# Mutating a helical minibinder against a hemerythrin-like protein

The target is a hemerythrin-like domain-containing protein from Sphingomonadaceae, and the sequence used here may be only one domain of it.

Target sequence: MNLHSDNLLHRLDEHQAKAFDIIKRGDVLLAVNAIPDQGLLSAARWELTRVLGAYQAFKHHELFDPIIRNGPPDKARLAEQMKAECIAIGEDYRGHVARCAGIDIVAHWDSYRPAVVKLLARIKAHMTRERWVAASLLITPVRAGALGELRGVVRA

The starting binder is a helical protein of 75 residues: DEIEEMKLETVSEPIKDLKNPKTRKKFKKHPKILKKNLEQYEDLVEDWIKISDKKIRKELKKKMKELKKLVKEVE

Folding the sequences together gives this model.
Amino acid sequence: MNLHSDNLLHRLDEHQAKAFDIIKRGDVLLAVNAIPDQGLLSAARWELTRVLGAYQAFKHHELFDPIIRNGPPDKARLAEQMKAECIAIGEDYRGHVARCAGIDIVAHWDSYRPAVVKLLARIKAHMTRERWVAASLLITPVRAGALGELRGVVRA
Amino acid sequence: DEIEEMKLETVSEPIKDLKNPKTRKKFKKHPKILKKNLEQYEDLVEDWIKISDKKIRKELKKKMKELKKLVKEVE
């Protein structure tokens, strides 16, 4: 793992830690046997949307897209698969946010709570899988060519 | 593309919420939380403006200005 790849994984971990923390607080809030304060619910949603947005922008611009453009074919294919999954989950999240706009969450609590619990579980599962895949995408193969260059013979 | 549109939608969520009178009233009980969220959105938008194309940058600035105005109106 080179310094660039270590930096990217560290930054991915930082983004995911923020998202996991917000989701953990969200799970606690949703587990209470009472409808939470609606201002607190909106604030938590704003926070999660902001953090997931920054996370999506980072991983597409700095992780997936560079590998898709410039990486080996097997890694480019895997990055494309992860990118598609991230987009699909992001669309589901934004659809949820759009449905929250203009509705009375208290009046629709029985449908709202299970939907959010399920969505948060999907996001957690996705982030866990993504971290494993990202490590695989960023592993630098050991190249015999570096040793070959020292001995005067290089093959691509 | 989809990621550039996502940036605009991210900032649009609090704007839509604060335009809703019932939501605005609920945030009056939480002025410190509202101010902290605004500051964090400002930081995010500043970062995104640096890396976004001219069209998206212009829209982000417009949305951030609107969000700031709406937050002041809640006070």

The site is mostly helical. It runs along the target from Asp37, in a loop, past Arg45, Trp46 and Arg50 to His60 and His61, and also takes in Ile87, Glu91, Arg94 and Val97. All structures and binding outcomes here come from computation, not from measurement.

Each design mutates the template, meaning the best binder so far, and is compared with it. Mutations always refer to the binder.

## Design 1: T10S, P14F, W48F

In binder helix 1, Thr10 rests against target Thr49 and Pro14 against target Trp46. Trp48, in helix 3, covers target Gly53 and Ala57.

The combination is predicted to be strongly deleterious and is dropped. The model cannot place this binder reliably. Shrinking two side chains while enlarging another may spoil a close fit, but their effects cannot be separated.

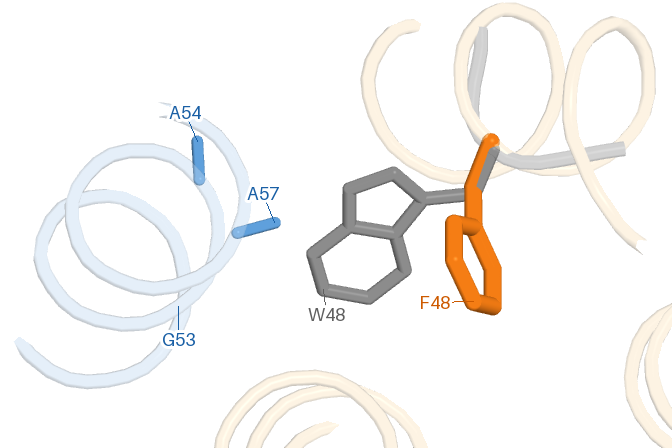
W48F near target Gly53, Ala54 and Ala57, with the variant laid onto the earlier pose (old side chain gray, new one orange, target residues blue). In every panel, a dashed line is a polar contact in that particular model; some don't hold up in repeat predictions, and the text doesn't count them.

## Design 2: K7R

Lys7, in helix 1, hydrogen bonds to target His61. Arginine keeps its positive charge.

This design ranks far worse, and the template stands. No dependable binding pose emerges. The broad guanidinium group may fit poorly where lysine's compact amine reaches the histidine, though there are no contacts to confirm this.

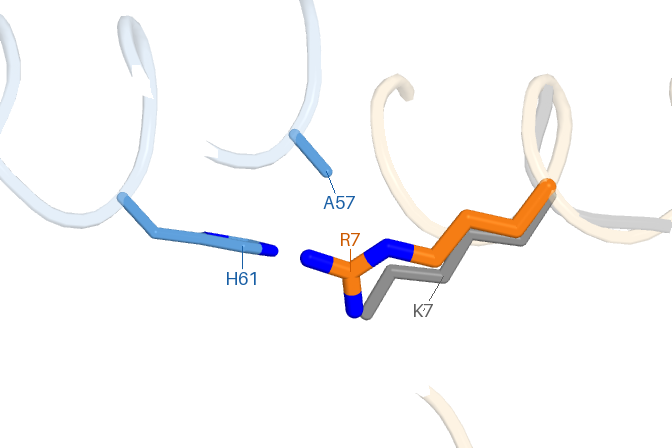
K7R beside target Ala57 and His61, with the variant laid onto the earlier pose.

## Design 3: M6F, D17E, Y41L

Met6 lies across target Gly53, Gln56, Ala57 and Arg94. Asp17 forms a salt bridge with target Arg45 and a hydrogen bond with Trp46. Tyr41 leans on target Trp46 and Arg50 and hydrogen bonds to the Trp46 backbone.

The set is predicted to be neutral and is not kept. The binder, however, docks differently: Phe6 meets target Arg122 and Ala125, Leu41 meets Thr128, and Glu17 has no lasting partner. The tie therefore does not show that the original site tolerates these mutations.

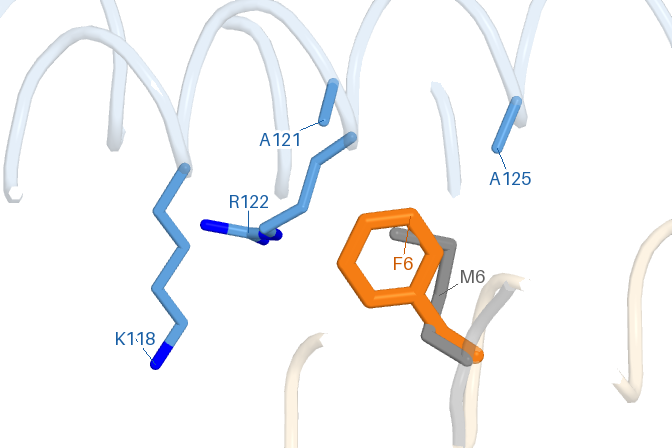
M6F near target Lys118, Ala121, Arg122 and Ala125, with the old binder laid onto the new pose.

## Design 4: D17T

Asp17, the helix 1 partner of target Arg45 and Trp46, now changes alone to an uncharged, branched residue.

The design is inferior by the score and is set aside. The pose again changes, leaving Thr17 just grazing target Trp132. Since the binder also moved when this position held glutamate, both the charge and the short reach of aspartate may help anchor it.

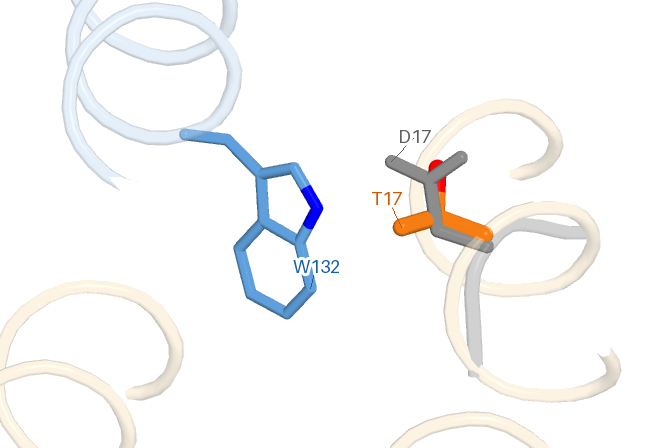
D17T near target Trp132, with the old binder laid onto the new pose.

## Design 5: I3N, K26E, N37Y

Each mutation falls in a different binder helix. Ile3 contacts target His60 and His61, Lys26 contacts target Gln38, and Asn37 contacts target Trp46.

Together they rank much worse, so none is retained. The binder's placement becomes uncertain. Lost hydrophobic contact at position 3, a new acid near target Asp37, or crowding of Trp46 could each contribute.

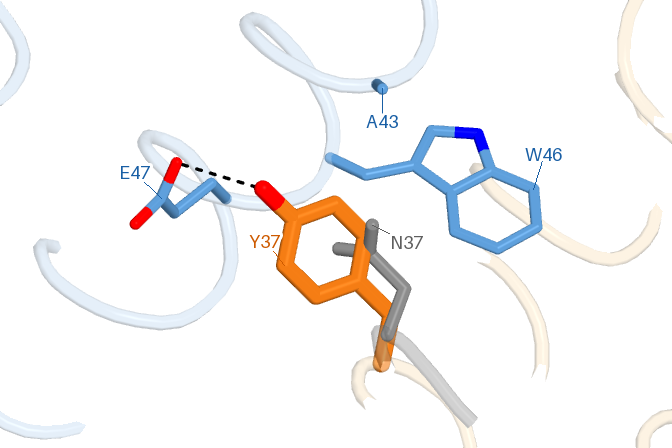
N37Y beside target Ala43, Trp46 and Glu47.

## Design 6: K22V

Lys22, in helix 2, makes no consistent contact with the target. Valine replaces it with a short, nonpolar side chain.

The mutation is predicted to be strongly beneficial, and this design becomes the template. Val22 has no regular partner either. Elsewhere, binder Asn37 gains a hydrogen bond to target Arg50, while Tyr41 loses its bond to the Trp46 backbone. These changes do not explain so large a gain; an indirect effect on how helix 2 settles is possible.

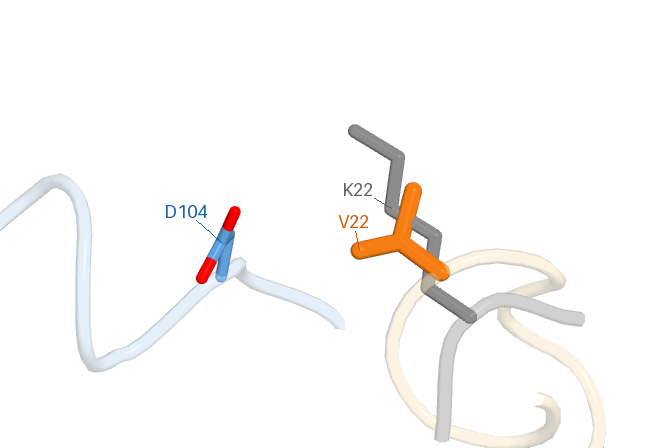
K22V with target Asp104.

## Design 7: K26F, K35R, N37E

In the template carrying Val22, Lys26 touches target Gln38, and Lys35 does not engage the target. Asn37 sits against target Trp46 and hydrogen bonds to Arg50.

This design is superior by the score, and all three mutations join the template. Phe26 spreads over target Asp37, Gly39 and Leu40, while Arg35 stays uninvolved. Glu37 keeps the Trp46 contact and forms a salt bridge with Arg50, despite lying close to the like-charged target Glu47. Binder Asp17 and Thr23 gain hydrogen bonds to target Ser42, and Val22 reaches Gln38, although Glu13 loses its Trp46 contact and its bond to Thr49.

The aromatic cover and the new charge pair are plausible causes, but neither is tested alone.

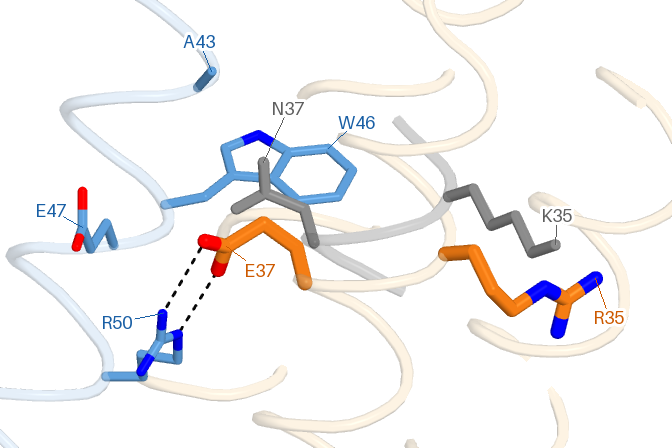
N37E and K35R with target Ala43, Trp46, Glu47 and Arg50.

## Design 8: E9D

Glu9, in helix 1, lies along target Arg94 and forms a salt bridge with it. Aspartate is one methylene shorter.

The ranking is essentially unchanged, and Glu9 stays. Asp9 preserves both interactions, while binder Phe26 loses touch with target Asp37. The flexible arginine can probably accommodate an acid of either length.

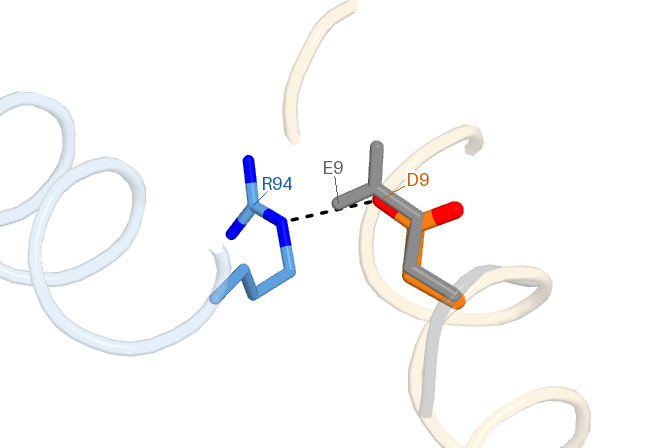
E9D beside target Arg94.

## Design 9: Y41F

In the current template, Tyr41 of helix 3 again hydrogen bonds to the backbone of target Trp46, and its ring meets Trp46 and Arg50. Phenylalanine lacks only the hydroxyl.

The mutation is predicted to be deleterious and is discarded. Phe41 keeps the ring contacts but not the hydrogen bond. Binder Glu13 regains Trp46, and Glu37 leaves target Glu47. The hydroxyl likely helps in this pose, though it is not indispensable: design 6 improved without that bond, and the Leu41 design tied by docking elsewhere.

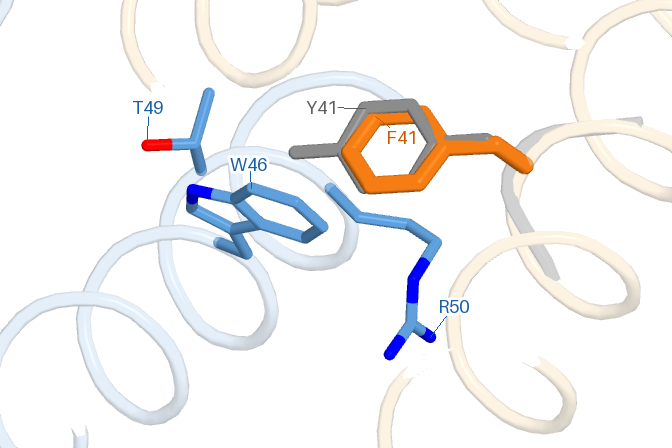
Y41F among target Trp46, Thr49 and Arg50.

## Design 10: F27Y

Here a hydroxyl is added to Phe27, which sits in helix 2 against target Ala43 and Trp46.

The effect is predicted to be neutral, so the template keeps phenylalanine. Tyr27 holds on to Trp46 but not Ala43, and binder Thr23 loses its bond to target Ser42. The ring seems to be the useful part, since the hydroxyl finds no partner on the target.

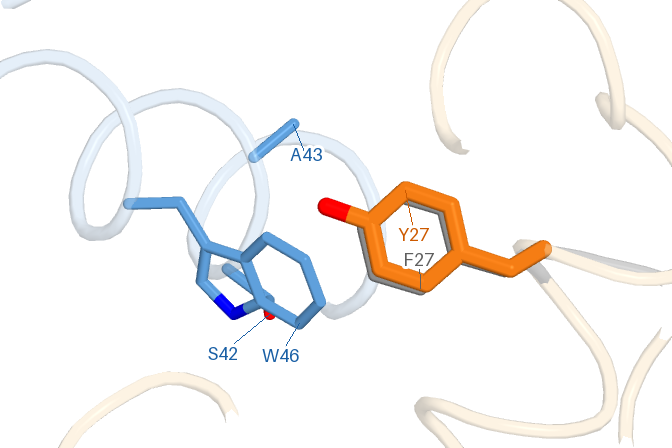
F27Y beside target Ser42, Ala43 and Trp46.

## Design 11: I3D, M6L, F27Y

Ile3 touches target His60, Met6 spans target Gly53, Gln56, Ala57 and Arg94, and Phe27 meets target Ala43 and Trp46.

The design ranks worse and is not carried forward. Asp3 hydrogen bonds to His60 but comes close to target Asp65. Leu6 no longer reaches Arg94, while Tyr27 keeps the phenylalanine's contacts. Binder Lys7, Val22 and Thr23 lose their links to target His61, Gln38 and Ser42, respectively. F27Y alone was neutral, so charge repulsion at position 3 or shorter reach at position 6 is the likelier cause.

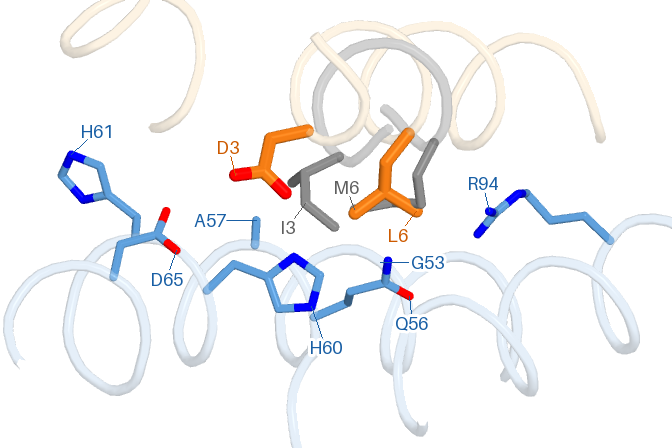
M6L and I3D with target Gly53, Gln56, Ala57, His60, His61, Asp65 and Arg94.

## Design 12: E9K, E13R, P14F

Glu9 and Glu13 form salt bridges with target Arg94 and Arg45, respectively, and Glu13 also touches Thr49 and Val97. Pro14 rests on target Trp46.

This design is far inferior by the score, leaving the template in place. In a different pose, Lys9 is unpaired, Arg13 bridges to target Glu47 while lying against the like-charged Arg25, and Phe14 meets Arg50. Facing the target's arginines with positive charges probably disfavors the original pose. P14F, also present in design 1, may contribute.

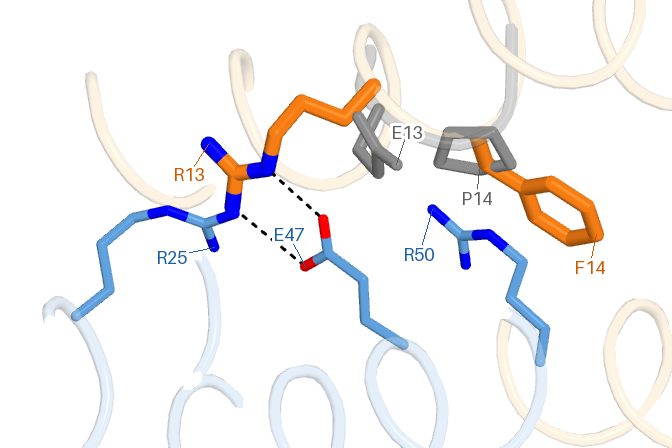
E13R and P14F with target Arg25, Glu47 and Arg50, with the old binder laid onto the new pose.

## Design 13: D17V, F26Y, F27H

Asp17 now links target Ser42, Arg45 and Trp46. Phe26 covers target Asp37, Gly39 and Leu40, and Phe27 adjoins Ala43 and Trp46.

The trio is predicted to be highly deleterious and is rejected. Val17 retains only a nonpolar contact with Trp46. Tyr26 hydrogen bonds to target Gln38 instead of covering the old patch, and His27 bonds to Ser42 while still touching Trp46. Binder Thr23 trades target Ser42 for Ala101, Val22 leaves Gln38, and His30 gains Asp37 and Gly39. The new hydrogen bonds apparently cannot offset the lost Asp17 network and reduced hydrophobic cover, though no mutation is isolated.

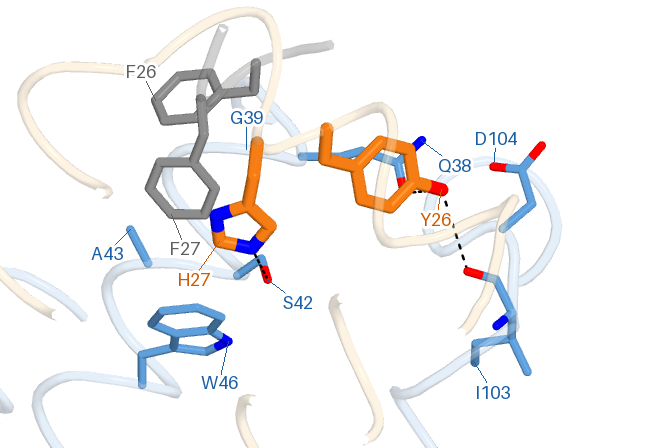
F26Y and F27H with target Gln38, Gly39, Ser42, Ala43, Trp46, Ile103 and Asp104.

## Design 14: E9P

Glu9, the salt-bridge partner of target Arg94, becomes proline within helix 1.

The design ranks much worse, and glutamate remains. Pro9 still touches Arg94 but cannot pair with its charge. The pose shifts, separating binder Glu2, Ile3 and Met6 from target Ile87, His60 and Arg94, respectively. Proline has no backbone NH to donate, so it probably distorts the helix as well.

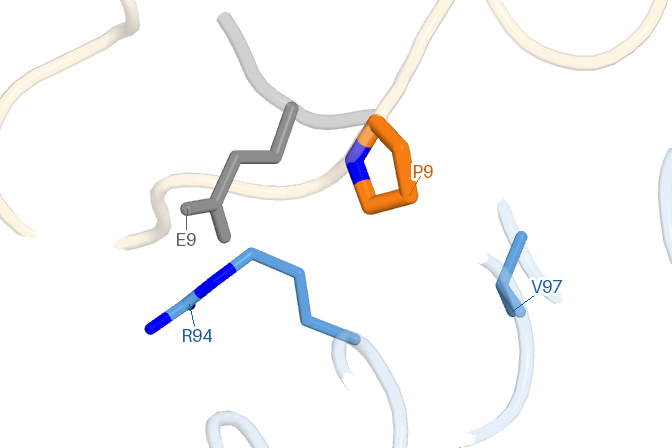
E9P near target Arg94 and Val97.

## Design 15: E2D

Glu2, at the start of helix 1, leans on target Ile87. The mutation shortens it and keeps its charge.

The design ranks about level with the template and is not adopted. Asp2 only brushes Ile87, which suggests that this peripheral contact adds little.

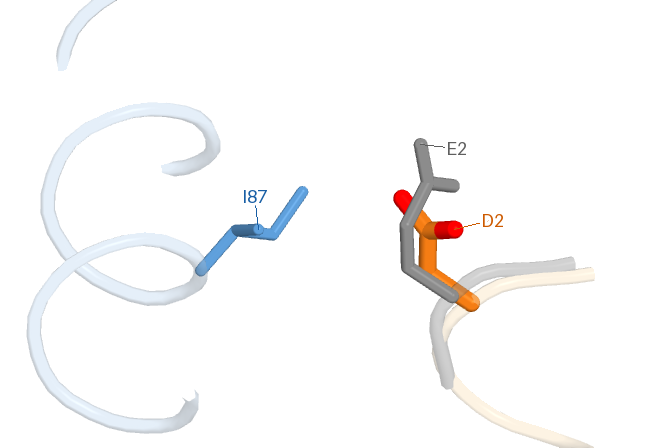
E2D beside target Ile87.

## Design 16: E2S, L34I, L44F

Glu2 contacts target Ile87. In helix 3, Leu34 meets target Trp46, and Leu44 meets target Arg50 and Ala54.

The combination is predicted to be deleterious and is not kept. Ser2 disengages, Ile34 scarcely reaches Trp46, and Phe44 keeps the leucine's partners. Binder Glu13 gains contacts with target Arg45, Trp46 and Thr49, but Met6 loses Ala57, and Lys7 and Asp17 lose their bonds to His61 and Ser42. Looser packing around Trp46 or extra bulk at position 44 may be responsible.

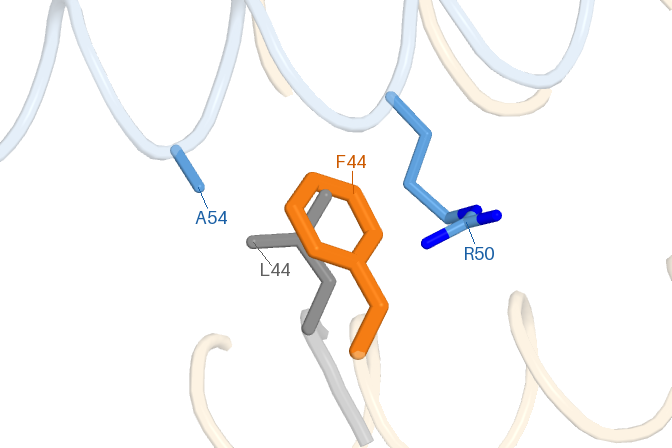
L44F beside target Arg50 and Ala54.

## The final binder

The best overall is design 7, which carries K22V, K26F, K35R and N37E. It ranks far better than the starting binder, and its interface is predicted with confidence.

Final sequence: DEIEEMKLETVSEPIKDLKNPVTRKFFKKHPKILRKELEQYEDLVEDWIKISDKKIRKELKKKMKELKKLVKEVE

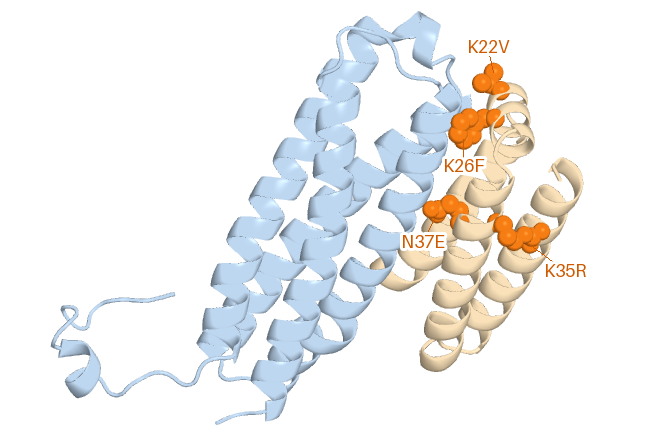
The whole final complex, with the target pale blue, the binder pale orange and the side chains that differ from the start as orange spheres.

## What this target wants from a binder

The predictions favor surrounding target Trp46 with binder Pro14, Leu18, Phe27, Leu34 and Tyr41. Position 27 accepts phenylalanine or tyrosine, whereas position 41 prefers tyrosine in this pose.

They also favor acids opposite the target's arginines: glutamate or aspartate at binder position 9 for Arg94, Glu13 and Asp17 for Arg45, and Glu37 for Arg50. Binder Met6, Leu44 and Trp48 cover the small target residues Gly53, Ala54 and Ala57, while Lys7 bonds to target His61. In helix 2, valine at position 22 is strongly favored over lysine, for unclear reasons. Support for Phe26 and Glu37 comes only from a combined change.

The models argue against proline at position 9, arginine at 7 and threonine at 17. On weaker evidence from grouped mutations, they also disfavor positive charges at 9 and 13, polar residues at 3, phenylalanine at 14 and valine at 17.